# Side-chain replacements in a nanobody against an Actinomycetes transferase

The target is a transferase from Actinomycetes, possibly a single domain of it.

Target sequence: MSDDRFMRIHSPEFQAMAARVLRATELTSRLNVLPFDDEAGRGELLAQLLGRPLPARVTIYPPFFTDHGLNLEIAERVFINQNCTFLDYAGIRLGEGVMIGPKATFITLGHPVDPVQRREWLTGAPIDVAENVWIGAGATILPGVSIGRDAVVAAGAVVADDVPPATLVTGPKAGVRRQW

Starting nanobody: QVQLVESGGGLVQAGGSLRLSCAASGRTDSIKAMGWFRQAPGKEREFVAAIKWFRGVTYYADSVKGRFTISRDNAKNTVYLQMNSLKPEDTAVYYCAAGDGVRRSEGITMVDAYWGQGTQVTVSS

Co-folded model of the target and the binder:
């Protein structure tokens, strides 16, 4: 298996990340209460969150959440629906024309499963979402996942493996358990 | 569509080192990951190491962690496997693979892989 230990807890790097998490939280709390038609206010807060202005034709519907923001790369024509969360410290790239349904979650950090190491280390791996991918509502993208161009992630799917181009991946669907 | 050429195999004594290379040619812009697998006589092919193009994320089999290092040369579409502290149980044919990504849910595999012809590594005691 890979050695995915990324950052030692309580290290200087960890402390810098924790400080950024507090700053990003302050910015998102302000962003998410602004009236949507306050374009200048939203633009200013998003630029501080992302470290750069948004590219052309990007839409982000509030509420928008990130624990870092500076490592979230957003290309042109990306659409992000309501209630999406980006835990982007290890890097997230969203390619041109990516569409993201509401309540999608992108996670680049975690902890070792080993009980001793769990409190000593963060694990981390980046997420790459290629051009023209559609992420369904409520999908979860786990650390280290790459999703090929034109792929579709169905609503509610939990993606742990790389997805080839032009491929639909799904999670389990509801099934009948009882009738009355 | 993609050809893979391995080199660098050979005979080495236990404790020694070898460096394998795998050069990709053809439609290389579609490659998102490359890696190494090995097959000893009478055994199933097993995963050794992989590297993803996006930010150079690496994966290693537990049996080689700390001894083997995978790396790449972006300009040459080439992946390397530096093998240190070699043991007789590392003896195998080593195959380069390239593909659309890495699948991890049931052991590590390469998504839609192209394969090289293999290069023999023999570690004597």
């Amino acid at each position: 298996m890979s050695d995915d230990r990324f950052m030692r807890i309580h290290s200087p790097e960890f402390q810098a990340m924790a400080a950024r998490v507090l700053r990003a939280t302050e910015l998102t709390s302000r962003l998410n209460v602004l009236p949507f038609d306050d374009e200048a206010g939203r633009g200013e807060l998003l630029a501080q969150l992302l470290g750069r202005p948004l590219p052309a034709r990007v839409t982000i519907y509030p509420p928008f959440f990130t624990d870092h923001g500076l490592n979230l790369e957003i290309a042109e024509r990306v659409f992000i629906n309501q209630n999406c969360t980006f835990l982007d410290y290890a890097g997230i790239r969203l390619g041109e024309g990516v569409m993201i349904g509401p309540k999608a979650t992108f996670i680049t950090l975690g902890h070792p499963v080993d009980p001793v190491q769990r409190r000593e280390w963060l694990t981390g791996a980046p997420i790459d979402v290629a051009e023209n991918v559609w992420i369904g509502a409520g999908a979860t993208i786990l650390p280290g996942v790459s999703i090929g161009r034109d792929a579709v992630v169905a609503a509610g799917a939990v993606v742990a493996d790389d997805v080839p181009p032009a491929t639909l991946v799904t999670g389990p669907k509801a099934g009948v358990r009882r009738q009355w | 569509q993609v050809q893979l050429v391995e080199s660098g195999g050979g005979l080495v004594q236990a404790g020694g080192s070898l460096r394998l290379s795998c050069a990709a040619s053809g439609r290389t812009d579609s490659i998102k990951a490359m890696g190494w697998f090995r097959q000893a006589p009478g055994k199933e092919r097993e995963f050794v190491a992989a590297i993803k193009w996006f930010r150079g994320v690496t994966y290693y089999a537990d049996s080689v962690k700390g001894r083997f290092t995978i790396s790449r040369d972006n300009a040459k579409n080439t992946v390397y496997l530096q093998m240190n502290s070699l043991k007789p149980e590392d003896t195998a044919v080593y195959y380069c693979a390239a593909g659309d990504g890495v699948r991890r849910s049931e052991g590590i595999t390469m998504v839609d892989a192209y394969w090289g012809q293999g290069t023999q590594v023999t570690v004597s005691s």

Every structure and outcome here is a computational prediction, and none comes from a laboratory measurement.

## Phe54 to His

Phe54, in the nanobody's CDR2 loop, rests against target residues Arg93, Pro126, Ile127 and Asp128. With His in its place, the design ranks far lower than the starting nanobody, which remains the working design. No reliable binding pose emerges. Histidine keeps a flat ring, but it is probably too small or too polar for this surface.

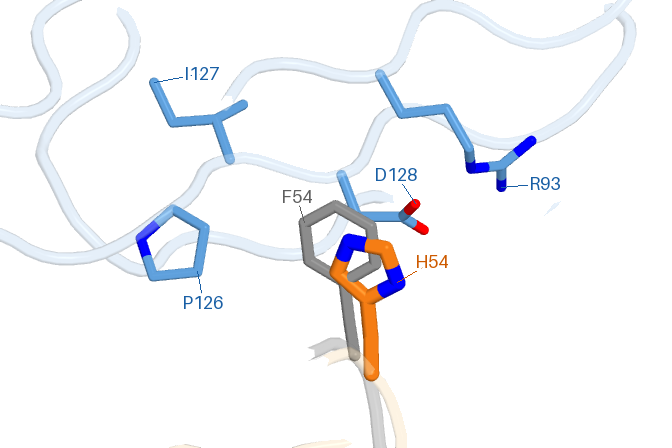
Phe54 to His, with the old side chain in gray, the new one in orange and target residues Arg93, Pro126, Ile127 and Asp128 in blue. Dashes in these pictures mark polar contacts in a single prediction; the discussion ignores those that don't recur across predictions.

## Phe54 to Leu

This replacement offers the same target patch a branched hydrophobic side chain in place of the ring. Predicted binding is much weaker, and the nanobody cannot be placed with confidence. Hydrophobicity alone appears insufficient, perhaps because leucine lacks the broad face of phenylalanine.

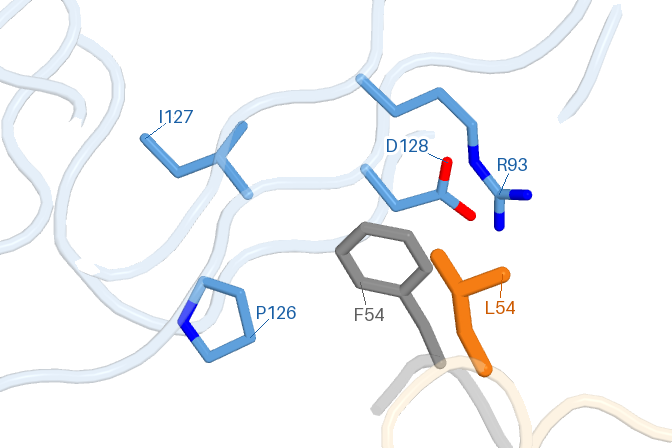
Phe54 to Leu, overlaid on the earlier pose beside target Arg93, Pro126, Ile127 and Asp128.

## Lys52 to Leu

Lys52 in CDR2 forms a salt bridge with target Asp162 and hydrogen bonds to Ser146 and the backbone of Gly144. Replacing it with Leu greatly reduces predicted binding. The resulting pose is uncertain, but a hydrocarbon side chain can supply none of those polar interactions, which likely explains the loss.

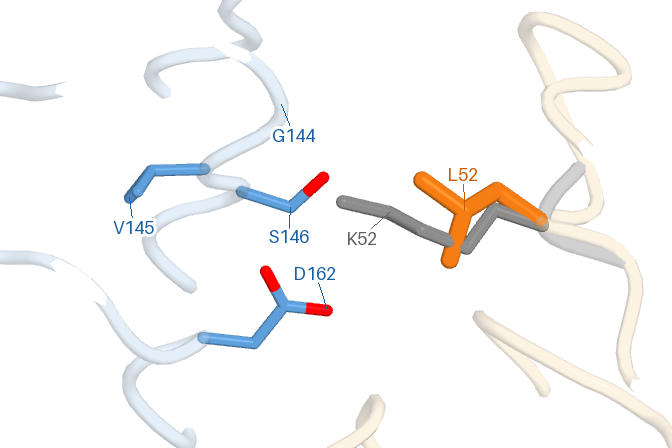
Lys52 to Leu, overlaid on the earlier pose near target Gly144, Ser146 and Asp162.

## Arg55 to Tyr

Arg55 in CDR2 pairs with target Glu73, hydrogen bonds to the backbone of Ala90 and lies against Gly91 and Pro126. The predicted effect of Tyr is strongly negative, with no dependable complex. Tyrosine can pack and donate a hydrogen bond, so the missing charge or flexible reach is a plausible cause.

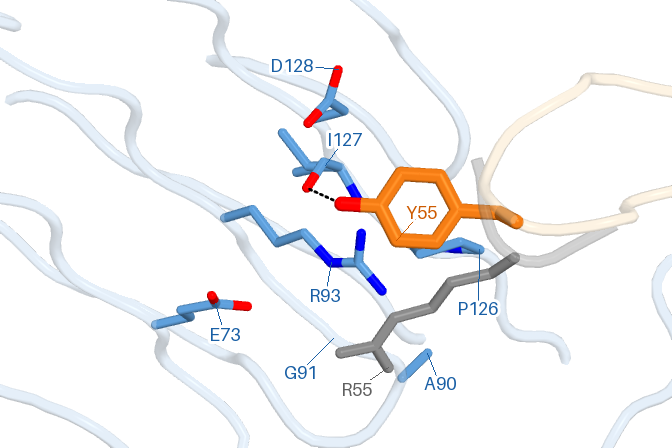
Arg55 to Tyr among target residues including Glu73, Ala90, Gly91 and Pro126.

## Asp112 to Lys

Asp112 in the nanobody's CDR3 only grazes target Pro164, and Lys reverses its charge. This design ranks far lower and has no trustworthy pose. Such a faint contact does not explain the drop. The aspartate may support the loop's shape or the local charge balance.

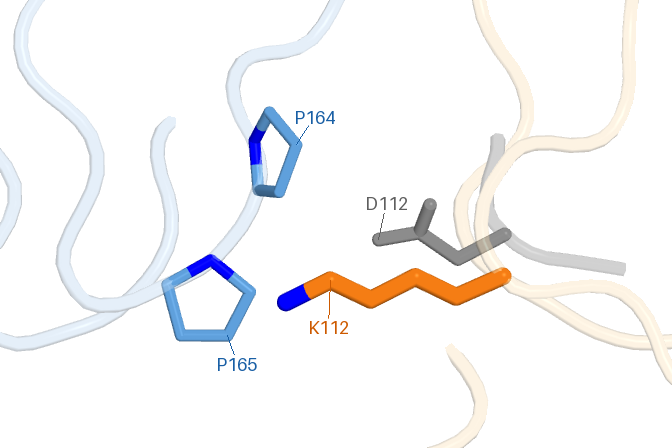
Asp112 to Lys, overlaid on the earlier pose next to target Pro164 and Pro165.

## Phe54 to Gly

Glycine removes the entire CDR2 side chain that covers target Arg93 and Pro126 through Asp128. Predicted binding is sharply reduced, and no convincing arrangement of the two proteins remains. Lost packing is the likely reason, possibly compounded by a more flexible loop.

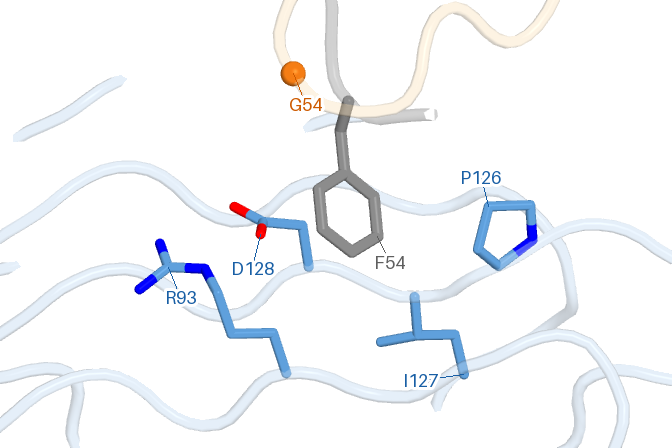
Phe54 to Gly, facing target Arg93, Pro126, Ile127 and Asp128.

## Arg104 to Asn

Arg104 in CDR3 hydrogen bonds to the target backbone at Pro143 and Ala160, while its own backbone bonds to target Asp161. With the shorter, neutral Asn, predicted binding is improved, and this becomes the working design.

Asn104 makes no consistent target contact, but binder Asp100 and Asp112 both gain salt bridges to target Arg149. Neighboring binder Arg103 now reaches target Gly144, Ala160 and Asp162. The benefit therefore looks indirect: removing the long arginine may let CDR3 settle differently against the target.

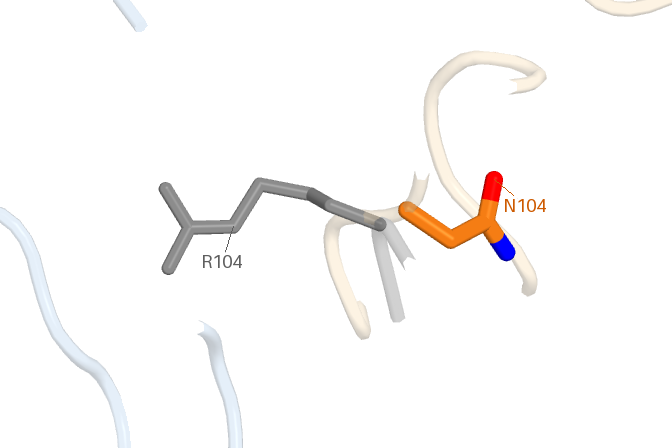
Arg104 to Asn, with the old binder overlaid on the new pose and no target residue near enough to draw.

## Arg103 to Asn

Binder Arg103 now hydrogen bonds to the backbone of target Gly144 and Ala160 and touches Met1. It also holds target Asp162 through packing, a salt bridge and a bond from its own backbone. Shortening it to Asn makes predicted binding far weaker and leaves the pose unresolved. Asparagine presumably lacks the length and charge to connect these partners.

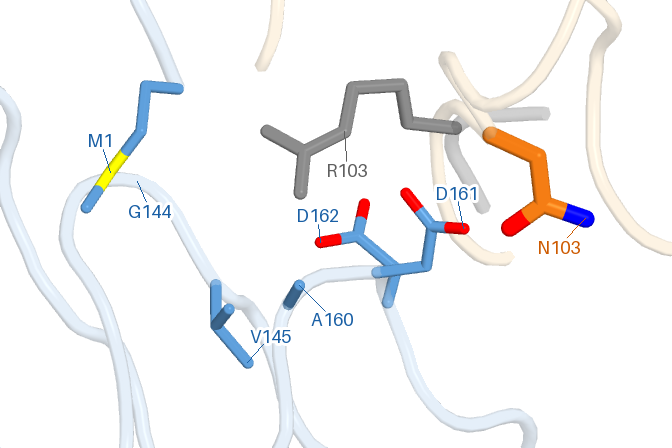
Arg103 to Asn, shown with target residues including Met1, Gly144, Ala160 and Asp162.

## Lys32 to Ile

Lys32 in CDR1 forms a salt bridge with target Glu131 while sitting near the like charge of target Arg93. The Ile design ranks lower. Its side chain only brushes target Asp128 and Ala130, suggesting that losing the salt bridge costs more than any relief from repulsion returns.

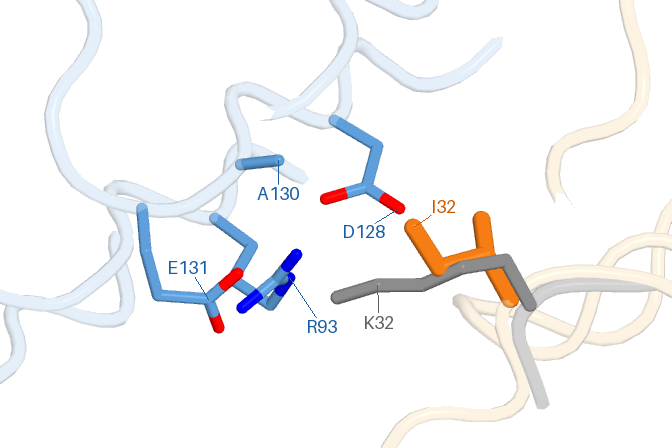
Lys32 to Ile beside target Arg93, Asp128, Ala130 and Glu131.

## Arg55 to Gln

In the working design, Arg55 keeps its salt bridge to target Glu73 and leans on Asn71 and Pro126. Gln, which is polar but neutral, has a strongly negative predicted effect. No binding mode is well supported. Together with the tyrosine result, this points to the charge pair with Glu73 as important.

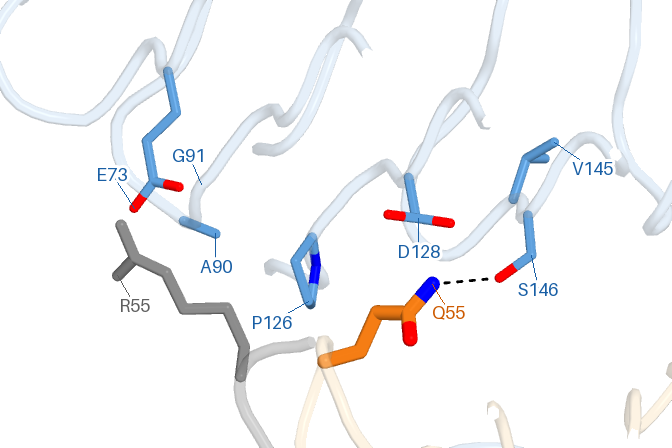
Arg55 to Gln near target residues including Glu73, Ala90, Gly91 and Pro126.

## Val57 to Arg

Val57 in CDR2 sits against target Pro126. Swapping in the long, charged Arg leaves predicted binding essentially unchanged, so the working design keeps Val.

Arg57 hydrogen bonds to target Ser2, forms a salt bridge with Asp4 and contacts Ala125. These interactions may merely offset the lost proline contact and the cost of ordering a flexible side chain against the target's N-terminus.

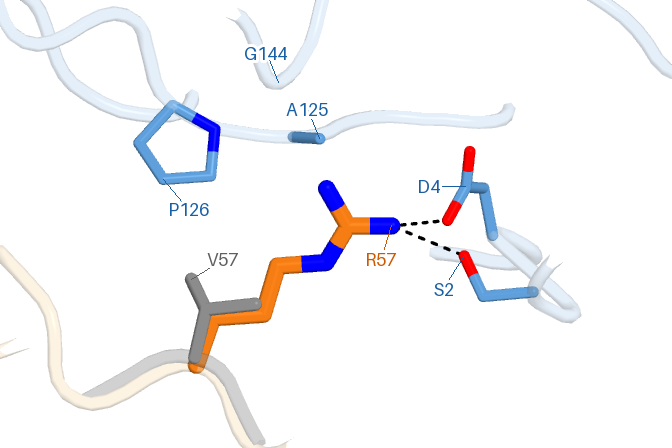
Val57 to Arg with target Ser2, Asp4, Ala125, Pro126 and Gly144.

## Phe54 to Arg

Binder Phe54 now covers a wider target patch, comprising Glu73, Gly91 through Arg93, and Pro126 through Asp128. With Arg here, the design ranks far lower and yields no credible pose. Although the patch includes acidic residues, it seems to favor a nonpolar ring, and target Arg93 could repel an incoming positive charge.

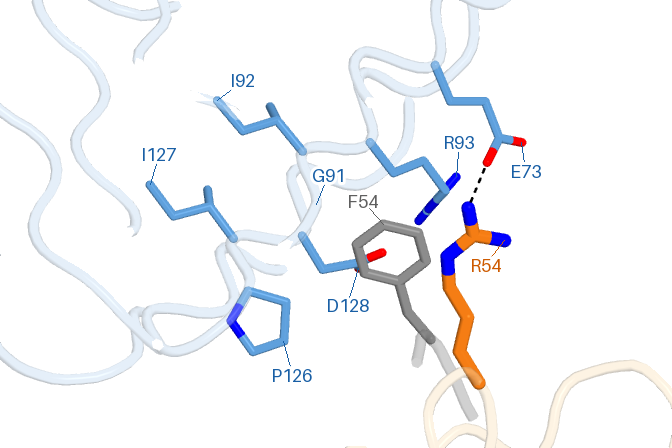
Phe54 to Arg against target Glu73, Gly91 through Arg93, and Pro126 through Asp128.

## Phe54 to Met

Methionine puts a flexible, nonpolar chain where the binder's ring meets that same patch around target Ile92 and Ile127. Predicted binding is greatly reduced, and the placement is unreliable. As with leucine, the likely shortfall is shape, since methionine offers no rigid, flat surface.

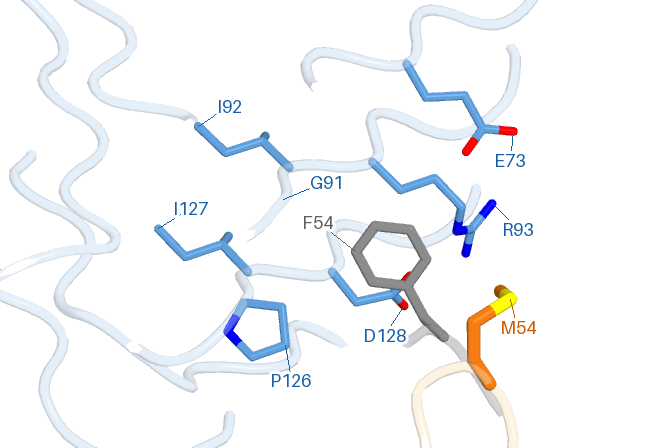
Phe54 to Met beside target residues including Ile92, Arg93, Pro126 and Ile127.

## Lys32 to Arg

This replacement keeps the positive charge in CDR1, where Lys32 pairs with target Glu131 close to Arg93. Predicted binding is stronger, and Arg32 joins Asn104 in the working design.

Arg32 is still near target Arg93, but it forms its salt bridge with Asp128, rests on Ala130 and hydrogen bonds to the backbone of Ile147. Its longer reach and broad guanidinium group probably allow this combination. Elsewhere, binder Arg103 gains a backbone-to-backbone bond with target Asp162 and binder Asn104 meets target Asp161, while binder Asp100 loses its bridge to target Arg149.

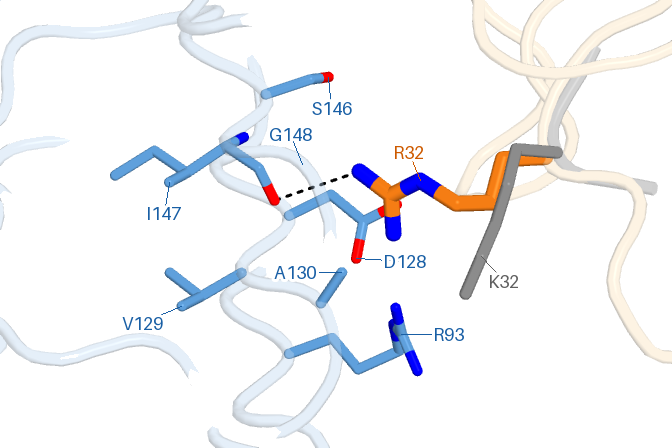
Lys32 to Arg among target residues including Arg93, Asp128, Ala130 and Ile147.

## Arg32 to Asn

Asn replaces the binder arginine that engages target Asp128, Ala130 and Ile147. The predicted effect is negative. Asn32 finds no lasting partner, and the contacts just gained by binder Arg103 and Asn104 disappear. Taken with isoleucine, this suggests that position 32 benefits from length and positive charge.

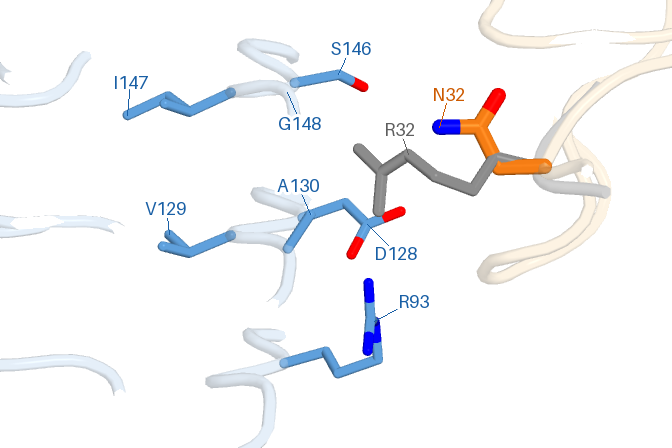
Arg32 to Asn, facing target residues including Arg93, Asp128, Ala130 and Ile147.

## Gly101 to Thr

Gly101 in CDR3 makes only glancing contact with target Asp162. Adding the branched side chain of Thr reduces predicted binding.

Thr101 is just as marginal a contact, and the differences appear elsewhere. Binder Arg55 gains a hydrogen bond to target Asn71, but Arg32 loses its bond to target Ile147, Lys52 its bridge to target Asp162, and Phe54 its contact with target Glu73. Glycine may permit a loop shape that seats the other loops well.

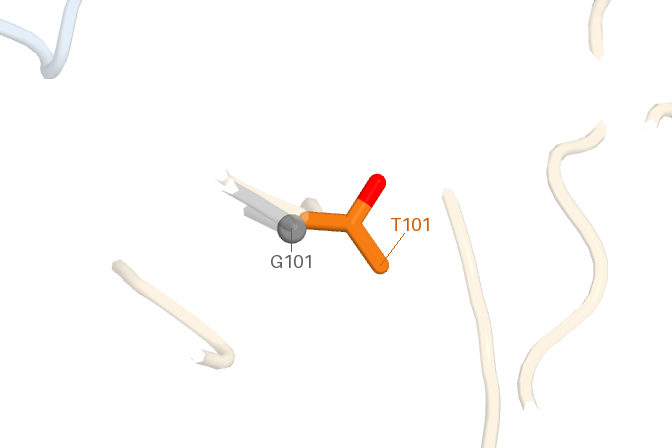
Gly101 to Thr, with no target residue close enough to be shown.

## Asp112 to Ser

Binder Asp112 now just skims target Pro165. Replacing it with small, neutral Ser makes predicted binding much weaker.

Ser112 lightly touches target Pro164 and Pro165, while binder Arg32 loses its bond to target Ile147 and binder Asn104 leaves target Asp161. Direct contacts again fail to explain the size of the drop. Both Ser and Lys remove a negative charge, which may help organize CDR3.

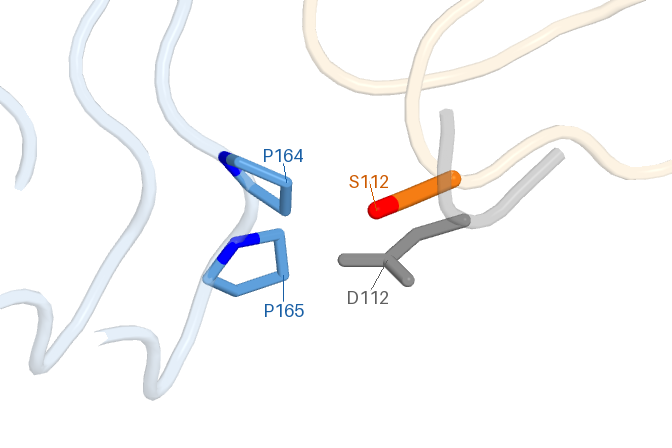
Asp112 to Ser near target Pro164 and Pro165, with the old binder overlaid on the new pose.

## Arg103 to Met

Binder Arg103 bonds to the backbone of target Gly144 and Ala160 and engages Asp162 through both side chain and backbone. With Met, which is long but uncharged, the design ranks lower.

Met103 retains the backbone hydrogen bonds to target Asp162 but loses the side-chain interactions. That suggests the guanidinium group contributes beyond the backbone pairing. The penalty is milder than for Asn, although that replacement was made in an earlier working design.

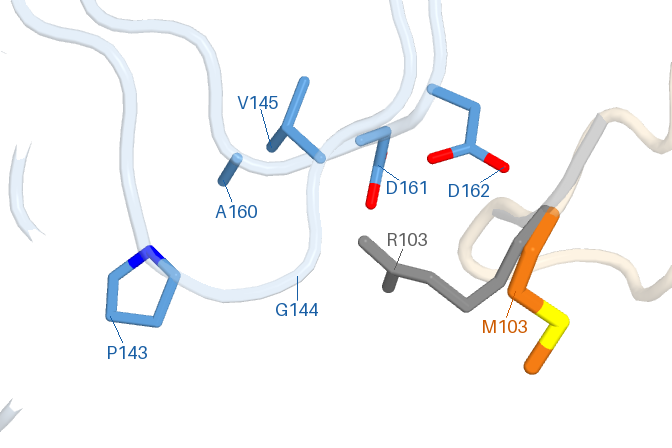
Arg103 to Met beside target residues including Gly144, Ala160, Asp161 and Asp162.

## The final design and what this target wants

The best design carries Arg104 to Asn and Lys32 to Arg. It ranks far higher than the start, and its interface is predicted with confidence.

Final sequence: QVQLVESGGGLVQAGGSLRLSCAASGRTDSIRAMGWFRQAPGKEREFVAAIKWFRGVTYYADSVKGRFTISRDNAKNTVYLQMNSLKPEDTAVYYCAAGDGVRNSEGITMVDAYWGQGTQVTVSS

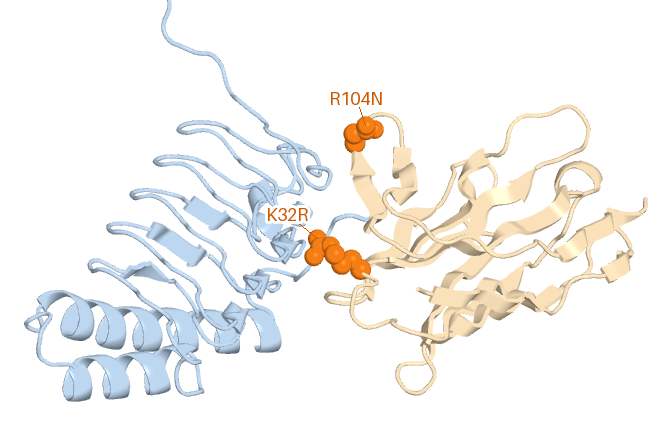
The whole final complex, with the target in pale blue, the binder in pale orange and the changed side chains, Arg32 and Asn104, as orange spheres.

The predictions favor a phenyl ring at binder position 54, lying across target Gly91 through Arg93 and Pro126 through Asp128. His, Leu, Gly, Arg and Met all rank far lower there.

They also favor long, positive binder side chains with specific acidic partners on the target: Arg32 with Asp128, Arg55 with Glu73, and both Lys52 and Arg103 with Asp162. Every neutral replacement tried at these positions weakens predicted binding. Positive charge is not rewarded everywhere, however, since Arg brings no clear gain at 57 and ranks below Asn at 104.

Finally, the predictions favor keeping binder Gly101 and Asp112, even though they hardly contact the target. Avoid a branched side chain such as Thr at 101 and loss of the negative charge at 112, as both residues seem to help position those that carry the interface.